# Antibody replacements against a Flavobacteriaceae nicotinic acid mononucleotide adenyltransferase

The target is a Flavobacteriaceae protein annotated as nicotinic acid mononucleotide adenyltransferase, possibly just one domain of it. Its site is a patch of loops and short strand segments, approached by an antibody Fv. All structures and binding outcomes here come from computation, and none from measurement.

Target: MKNLILIFAMLFTATLMAQNDKPLLEKEGDMVKATYYHDNGEIAQIGFYKDGKVHGKWKAYNLSGKKIAMGQYENGKKIGKWFFWTEDGTLNEVDYNDSRIVNVTKWKNSNPVVINK

Starting Fv: VH: EVQLQESGPSLVKPSQTLSLTCSVTGDSITRNGWSWIRKFPGNKLEYMGYIFISGRTYYHPSLKSRISITRDTSKNQYYLQLNSVTTEDTATYYCARIRMDYWGQGTSVTVSS VL: DIVLTQSPATLSVTPGDSVSLSCRASQSISNILHWYQQKSHESPRLLIKYATTSMSGIPSRFSGSGSGTDFTLSINSVETEDFGMYFCQQVNSKPFTFGGGTKLEIK

Computed backbone of the complex, before any changes:
């Protein structure tokens, strides 16, 4: 019970990377594309802002450039399916509604280990 | 194709300031970070520092009191300034993109009286 | 500072030989290690990033392995254009550091 709650909290906060540098901002239509970088120059996060809030598809990467999170925001909040990869290659598929967790499915070696609905 | 080219003096007297320019083509100076590396006699490489996309700089702690890395986005160039040089600053100086995938040719600098 | 120790300092081989170059870190750097080739009168060339990932255009005879503290660059069937200096670099922790290099030379 405690470990599952901690895992959910970590998944929620794992899309928030400690960044002490400004992103590269590029205008794309009515949105602004933002690219955040690690200190070694690899992409740390890439996504969009609309009206000053996170919006659209967002991806996060570790120091070696491997994807560790991806999903979608709407009006500053997580929506739909989000994907989180742990260092051991486990995939956590999380369904969000308005930044609240609705369901979690865990995949290992392309097979579900734990299915939550 | 991204290309980098160093330019500057090949000889600098002790106590003076070493100033080098890196000219970048095939990439915008504001879309990446940019590094300076030097290679001493005897094949020792030292990562000197970088200027990041945001303009934030990082300097090797041993150089922090005498180094400055700057850029001019209108010229698509970035610069190394190393103050108060000694003969121990004699090296080949390289500019490189921060991910280290593109390097300049290198420029040899001798510090001698 | 993280010290990278490369060995051997010099490796004398005949074209066609297969060789391994060692890089050992003074503490774990995960897989955050790069390999460079530098031939006479040239700048360094990034061969392998993150211990095992070959850069585009690098011949398949070059490969990297290892993680943590022990890393290896392997060259299967050395060709005459491969002679020169080889350096490892860690970018796990500041200050970023290079190894002392291995000179690959013709026997």
């Amino acid at each position: 019970m405690k470990n599952l709650i901690l895992i959910f909290a970590m998944l929620f906060t794992a899309t928030l990377m400690a960044q002490n540098d400004k992103p590269l901002l590029e205008k794309e239509g009515d949105m602004v594309k933002a690219t955040y970088y690690h200190d070694n120059g690899e992409i740390a996060q890439i996504g969009f802002y609309k009206d000053g809030k996170v919006h659209g598809k967002w991806k996060a990467y570790n120091l070696s450039g491997k994807k560790i999170a991806m999903g979608q925001y709407e009006n500053g909040k997580k929506i739909g399916k989000w994907f989180f990869w742990t260092e051991d290659g486990t995939l956590n598929e999380v369904d969000y509604n308005d930044s609240r967790i609705v369901n979690v499915t865990k995949w290992k070696n392309s097979n579900p280990v734990v299915i939550n609905k | 194709e991204v290309q980098l080219q160093e330019s500057g003096p090949s000889l600098v007297k002790p106590s003076q300031t070493l100033s080098l320019t890196c000219s970048v083509t095939g990439d915008s100076i504001t879309r990446n970070g940019w590094s300076w590396i030097r290679k001493f006699p005897g094949n020792k490489l030292e990562y000197m520092g970088y200027i990041f996309i945001s303009g934030r700089t990082y300097y090797h702690p041993s150089l922090k009191s005498r180094i400055s890395i700057t850029r001019d986005t209108s010229k698509n160039q970035y610069y190394l300034q190393l103050n108060s040089v000694t003969t121990e600053d004699t090296a080949t100086y390289y500019c490189a993109r921060i991910r280290m995938d593109y390097w300049g040719q290198g420029t040899s600098v001798t510090v001698s009286s | 500072d993280i010290v990278l120790t490369q060995s051997p300092a010099t490796l004398s081989v005949t074209p066609g030989d297969s060789v391994s170059l060692s890089c050992r870190a003074s503490q774990s750097i995960s897989n955050i290690l790069h390999w460079y080739q530098q031939k006479s009168h040239e700048s360094p060339r990034l061969l392998i990033k993150y211990a095992t990932t070959s850069m585009s255009g690098i011949p398949s005879r070059f490969s990297g392995s290892g993680s943590g503290t022990d890393f290896t660059l392997s060259i299967n069937s050395v060709e005459t254009e491969d002679f020169g200096m080889y350096f490892c670099q860690q970018v796990n922790s500041k200050p970023f550091t290079f190894g002392g290099g291995t000179k690959l030379e013709i026997k």

Numbering is sequential along each chain. Initially, heavy-chain CDR-H2 lies against target Asp21, Lys22, Leu24 and Tyr37, while CDR-H3 and the light chain meet the target's Asp39–Glu42 loop, Leu63 and Ser64. Each candidate is built on the best design so far, and its replacements carry forward only if it is predicted to do better.

## Heavy-chain T30I

Computationally, the T30I candidate binds comparably to the starting design. Neither threonine nor isoleucine at this CDR-H1 position holds a steady contact, so the added hydrophobic surface apparently has no partner.

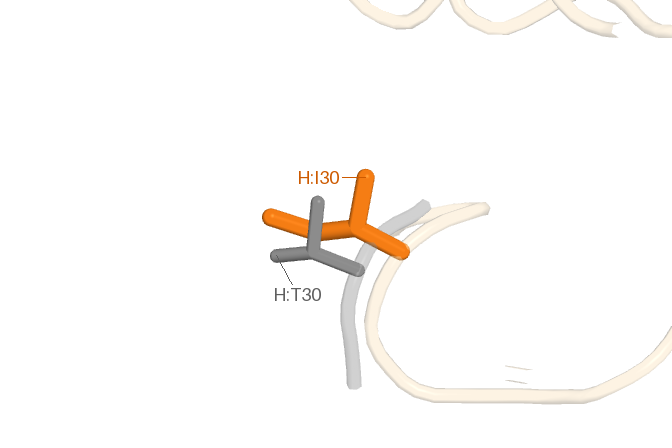
Heavy-chain T30I, with no target residue near enough to draw; close-ups show old side chains in gray, new ones in orange and target residues in blue. Dashes in these pictures mark polar contacts in a single prediction; some don't hold up in repeat predictions, and the text doesn't count them.

## Heavy-chain F52R/R99M

The F52R/R99M variant is predicted to perform worse than the starting design. Heavy-chain Phe52 originally rests against target Asp21 and Tyr37, and heavy-chain Arg99 hydrogen-bonds to the backbone of target Gly41. The candidate has no reliable placement, so either loss could be responsible.

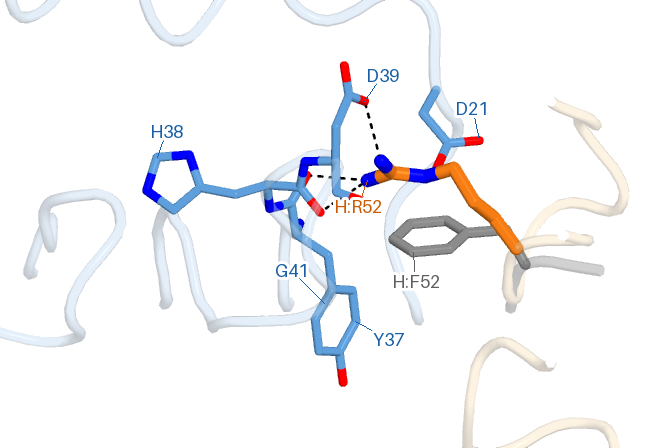
Heavy-chain F52R with target Asp21, Tyr37, His38, Asp39 and Gly41.

## Heavy-chain T30P/R99G

Modeling suggests that with T30P/R99G the binder loses affinity. Its position on the target becomes uncertain. Glycine removes the CDR-H3 side chain that meets target Gly41, while proline restricts the CDR-H1 backbone, and either might matter.

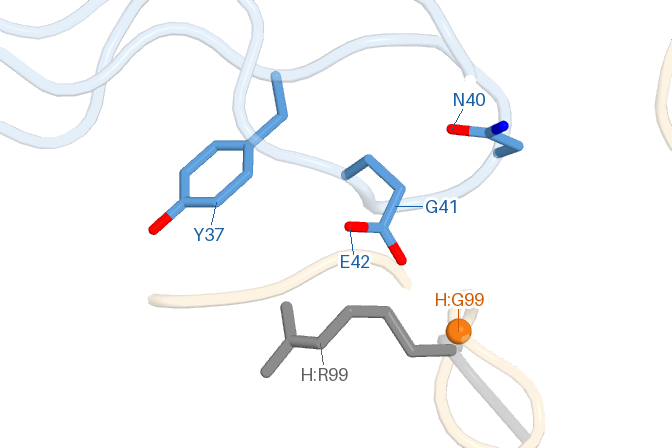
Heavy-chain R99G with target Tyr37, Asn40, Gly41 and Glu42.

## Heavy-chain S54Q/G55E

The S54Q/G55E pair outperforms the starting design in prediction and is carried forward. In CDR-H2, Ser54 hydrogen-bonds to target Asp21, whereas the longer Gln54 reaches the backbone of target Pro23. Heavy-chain Glu55 finds no steady partner.

Light-chain Phe96 gains contact with target Asn40, while hydrogen bonds from heavy-chain Arg99 to target Gly41 and from light-chain Tyr50 to target Asn40 disappear. The benefit may reflect a shift of the whole interface.

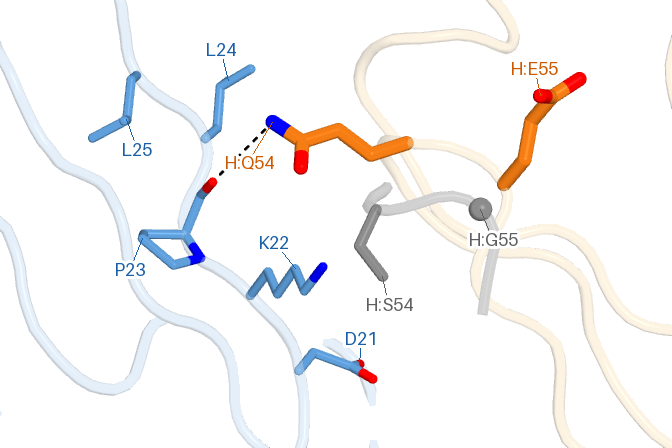
Heavy-chain S54Q/G55E with target Asp21, Lys22, Pro23, Leu24 and Leu25.

## Heavy-chain I53N/I98L, light-chain N92Y

The binder carrying I53N/I98L/N92Y is computed to bind better and becomes the best design so far. Heavy-chain position 53 trades hydrophobic contact with target Leu24 and Tyr37 for a hydrogen bond to the target's Lys22 backbone. Heavy-chain Tyr50 also gains a hydrogen bond to target Asp39.

Heavy-chain position 98 stays against target Asn40 and Gly41, and light-chain position 92 still only grazes target Leu63. The new polar contacts are a plausible cause, though no replacement is isolated.

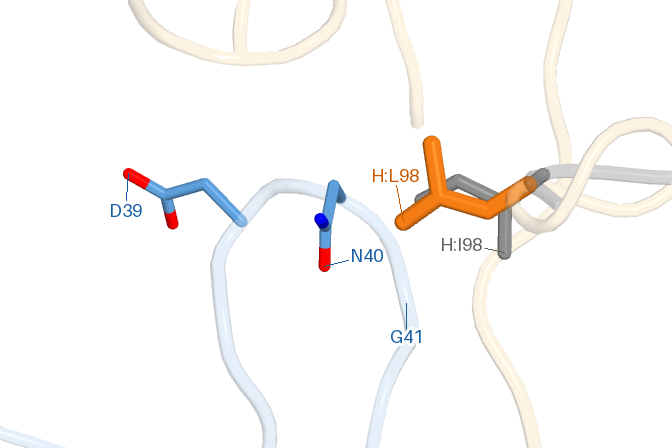
Heavy-chain I98L with target Asp39, Asn40 and Gly41.

## Heavy-chain L98Y, light-chain Y92L/F96N

The L98Y/Y92L/F96N variant performs far worse in the model than the best design so far. It has no dependable placement. Tyrosine may crowd target Asn40 and Gly41, where heavy-chain Leu98 sits, but the candidate also loses the light-chain Phe96 ring that covers target Asp39 and Asn40.

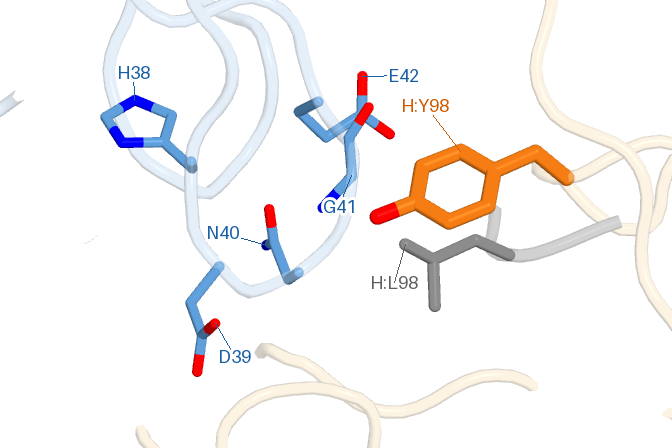
Heavy-chain L98Y with target His38, Asp39, Asn40, Gly41 and Glu42.

## Heavy-chain Y50F, light-chain Y92F/F96G

Upon Y50F/Y92F/F96G, predicted affinity falls sharply. Heavy-chain Phe50 still touches target Asp39 but lacks the hydroxyl to hydrogen-bond with it. Neither new light-chain residue holds a steady contact. Weaker support for the target's Asp39–Asn40 turn seems to outweigh a new salt bridge from heavy-chain Arg99 to target Glu42.

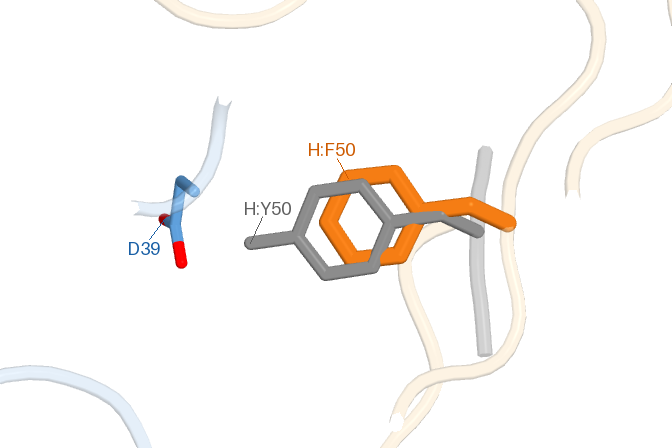
Heavy-chain Y50F with target Asp39.

## Heavy-chain F52V, light-chain S30D/F96H

The F52V/S30D/F96H set roughly matches the best design so far in prediction. Heavy-chain Val52 keeps the contact with target Tyr37, suggesting that a ring is optional there. Light-chain His96 retains target Asn40 but not Asp39, and light-chain position 30 stays unengaged. New contacts from heavy-chain Arg31 and Asn53 to target Leu24 may compensate.

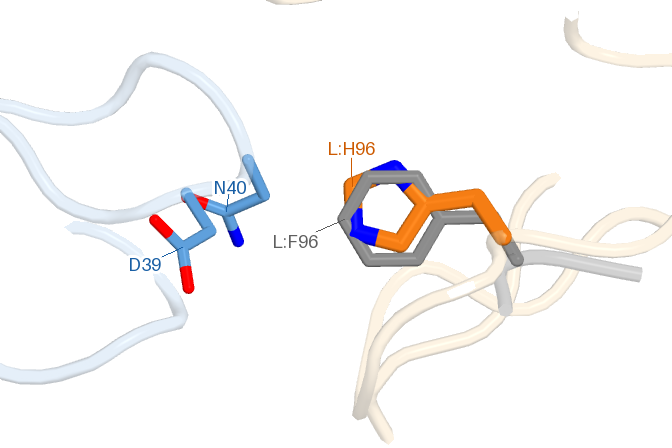
Light-chain F96H with target Asp39 and Asn40.

## Heavy-chain T30G, light-chain V91A

Computationally, the T30G/V91A candidate binds about as well as the best design so far. Heavy-chain position 30 only brushes target Leu24 either way. Light-chain Ala91 nearly loses the contact valine makes with target Asn40, while heavy-chain Arg31 gains one with target Leu24, perhaps balancing the loss.

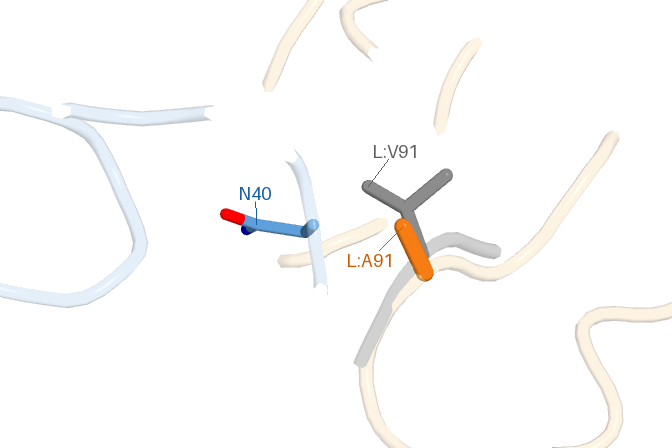
Light-chain V91A with target Asn40.

## Heavy-chain R31M/F52W

The R31M/F52W variant is expected to perform worse than the best design so far. Neutral methionine cannot keep heavy-chain Arg31's salt bridge to target Glu26, and a backbone hydrogen bond to target Tyr37 goes too. Heavy-chain Trp52 still meets that tyrosine, but heavy-chain Tyr50 stops packing against target Asp39. Lost charge pairing and added bulk could both contribute.

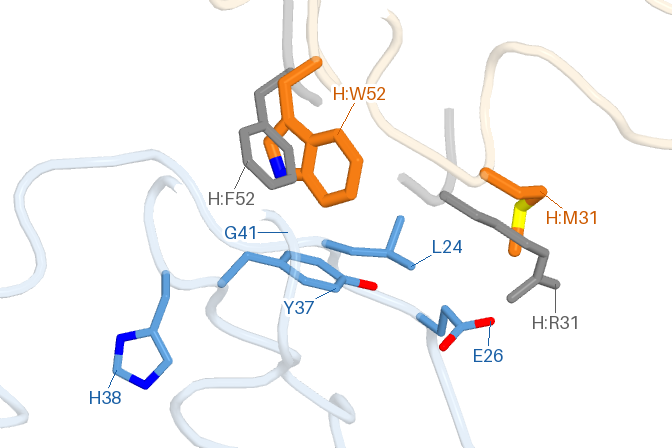
Heavy-chain R31M/F52W with target Leu24, Glu26, Tyr37, His38 and Gly41.

## Heavy-chain L98F/R99G, light-chain Y92R

Modeling suggests a large loss of affinity upon L98F/R99G/Y92R. No convincing complex emerges. Both CDR-H3 residues previously touch target Gly41, so a ring at one and glycine at the other may spoil the fit. The effect of a charge at light-chain position 92 cannot be separated out.

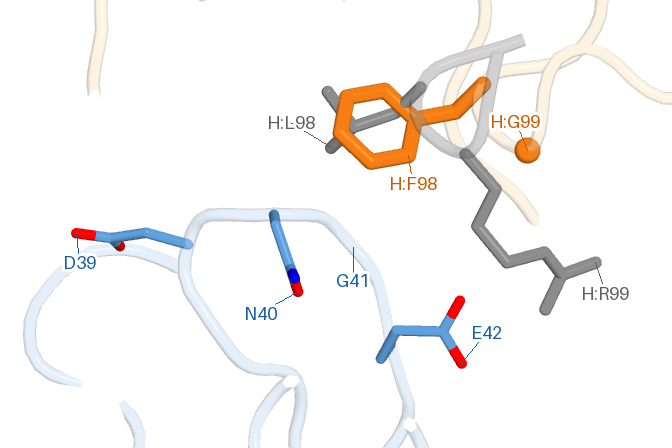
Heavy-chain L98F/R99G with target Asp39, Asn40, Gly41 and Glu42.

## Heavy-chain L98H

L98H alone underperforms the best design so far in prediction. Histidine keeps the contacts with target Asn40 and Gly41 and adds a hydrogen bond to the target's Asp39 backbone, yet heavy-chain Tyr50 loses its packing against Asp39. A ring here may disturb its neighbors more than the extra bond repays.

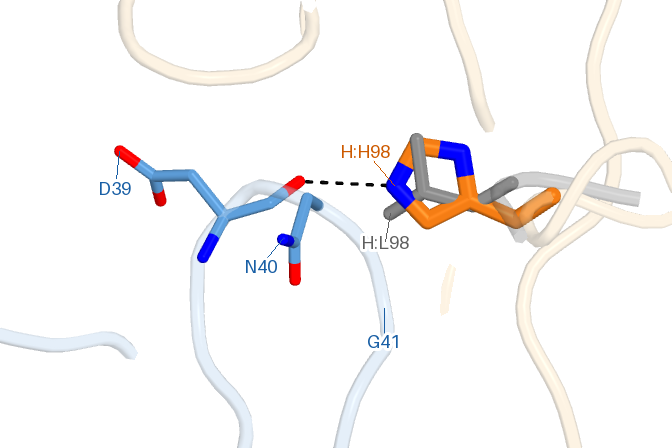
Heavy-chain L98H with target Asp39, Asn40 and Gly41.

## Heavy-chain Y50L

The binder carrying Y50L is computed to bind less well than the best design so far. Tyrosine both lies against target Asp39 and hydrogen-bonds to it, whereas leucine hardly reaches it. This lone replacement suggests that the carboxylate favors a long side chain with a donor at its tip.

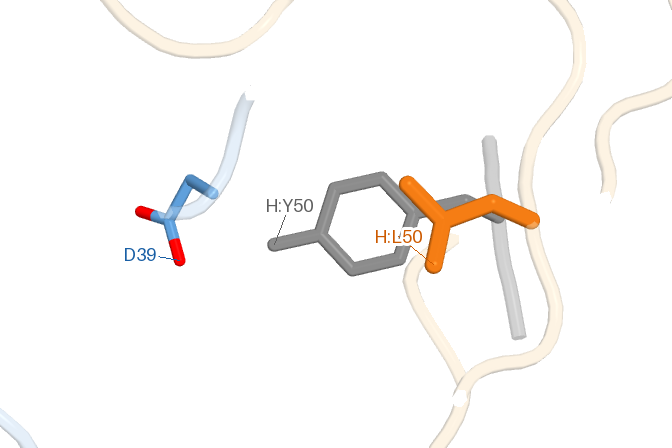
Heavy-chain Y50L with target Asp39.

## Heavy-chain N53I/Q54F

The N53I/Q54F variant performs worse in the model than the best design so far. Heavy-chain Ile53 regains target Leu24 and Tyr37 but gives up the hydrogen bond to the target's Lys22 backbone, and heavy-chain Phe54 leans on that lysine. Heavy-chain Tyr50 and light-chain Phe96 both lose target Asp39, so the hydrophobic pair may shift how the Fv sits.

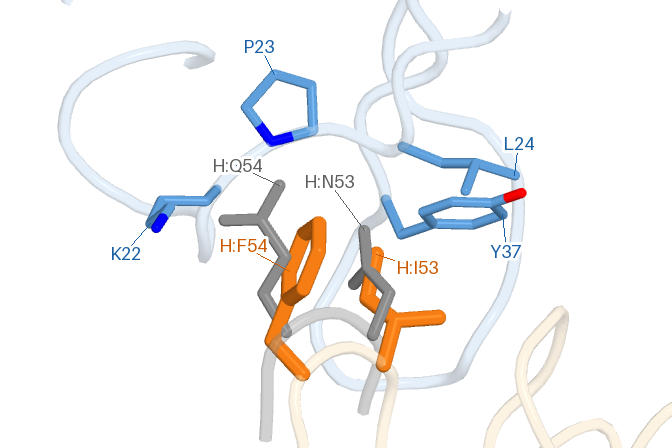
Heavy-chain N53I/Q54F with target Lys22, Pro23, Leu24 and Tyr37.

## Heavy-chain L98T

Upon L98T, the binder gains greatly in predicted affinity and becomes the best design so far. Threonine touches target Asn40 and Gly41 just as leucine does. Heavy-chain Arg31 gains target Leu24, and heavy-chain Arg99 leaves target Gly41. These contacts hardly explain so large a gain, though a smaller, polar side chain may sit more easily against this polar turn.

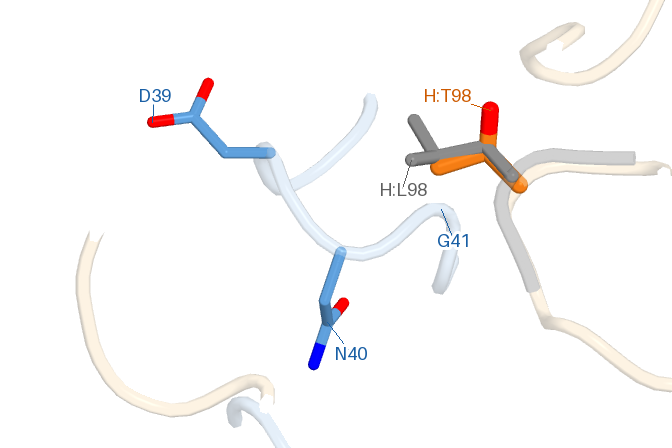
Heavy-chain L98T with target Asp39, Asn40 and Gly41.

## Heavy-chain Q54S/E55G/T98I

The Q54S/E55G/T98I set, which restores starting residues, falls far short of the best design so far in prediction. Heavy-chain Ser54 bonds to target Asp21 instead of the Pro23 backbone, and heavy-chain Ile98 only skims the target's Asp39–Gly41 turn. Heavy-chain Arg31, Asn32 and Tyr50 lose contacts, while heavy-chain Asn53 and Arg99 gain some. Isoleucine branches like threonine, so size or polarity may matter more than branching, although the accompanying reversions cloud this.

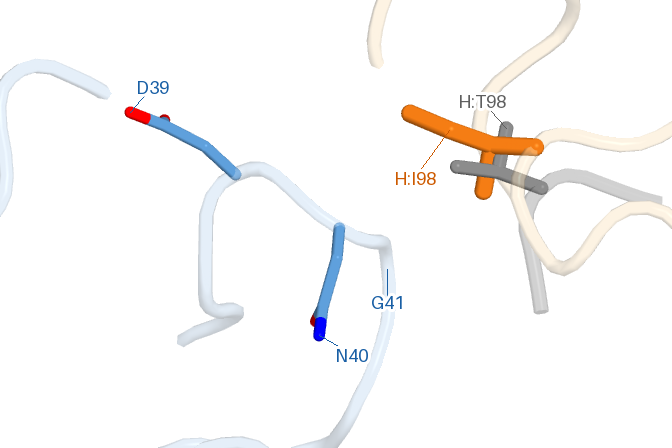
Heavy-chain T98I with target Asp39, Asn40 and Gly41.

## Heavy-chain N32D/N53I

Computationally, the N32D/N53I candidate binds far less well than the best design so far. Heavy-chain Asp32 loses a backbone hydrogen bond to target Tyr37 and brings negative charge toward an acidic site. Heavy-chain Ile53 touches target Leu24 and Tyr37 but cannot keep the bonds to the target's Lys22 and Pro23 backbone. Heavy-chain Arg56 also loses its bond to the target's Tyr37 backbone, so the polar network seems to unravel.

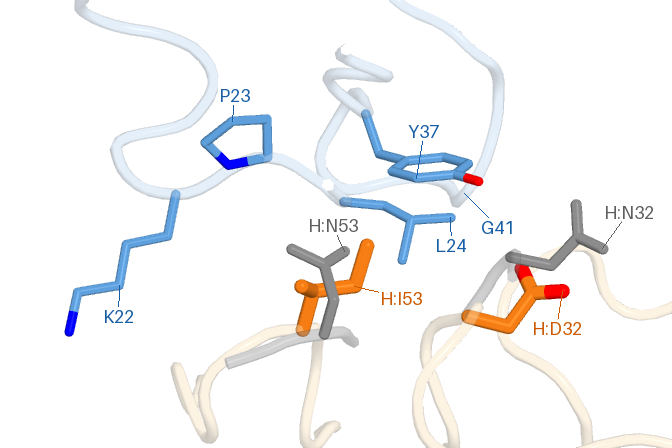
Heavy-chain N32D/N53I with target Lys22, Pro23, Leu24, Tyr37 and Gly41.

## What the predictions favor

The best design overall carries heavy-chain I53N/S54Q/G55E/I98T and light-chain N92Y. It is predicted to bind far better than the start, with a confidently modeled interface.

Final Fv: VH: EVQLQESGPSLVKPSQTLSLTCSVTGDSITRNGWSWIRKFPGNKLEYMGYIFNQERTYYHPSLKSRISITRDTSKNQYYLQLNSVTTEDTATYYCARTRMDYWGQGTSVTVSS VL: DIVLTQSPATLSVTPGDSVSLSCRASQSISNILHWYQQKSHESPRLLIKYATTSMSGIPSRFSGSGSGTDFTLSINSVETEDFGMYFCQQVYSKPFTFGGGTKLEIK

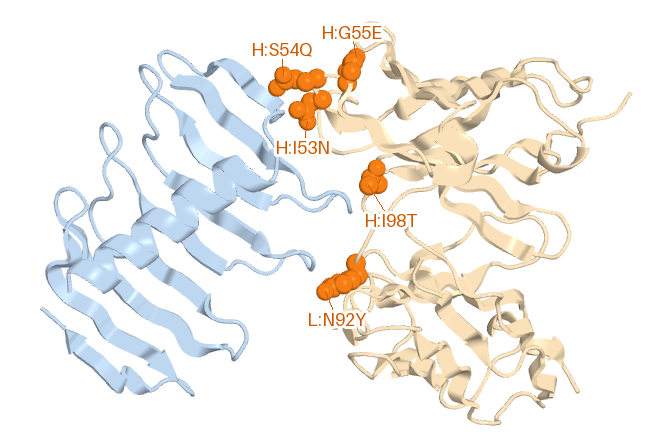
The final complex, with the target in pale blue, the binder in pale orange and side chains that differ from the start as orange spheres.

Around the target's Asp39–Gly41 turn, the predictions favor small, polar threonine at heavy-chain position 98 and tyrosine at heavy-chain position 50, the preferences best supported by single replacements. Light-chain Phe96 and Val91 cover the turn, though histidine and alanine, respectively, are tolerated alongside other changes.

The target's exposed Lys22–Pro23 backbone appears to suit amide side chains, heavy-chain Asn53 and Gln54. Target Tyr37 accepts phenylalanine or valine at heavy-chain position 52 and hydrogen-bonds with heavy-chain Asn32.

The target's acids meet positive charges and donors: heavy-chain Arg31 at Glu26, heavy-chain Arg56 and light-chain Lys94 at Asp39, and light-chain Tyr50 at Glu42. Light-chain Ile32 and Tyr50 also cover target Leu63 and Ser64. Of these binder residues, only Arg31 is ever varied.

The predictions argue against rings at heavy-chain position 98 and against removing the heavy-chain Tyr50 hydroxyl. On evidence from combined replacements only, they also disfavor hydrophobic swaps at heavy-chain positions 53 and 54, aspartate at heavy-chain position 32, loss of heavy-chain Arg31 or Arg99, and glycine or asparagine at light-chain position 96.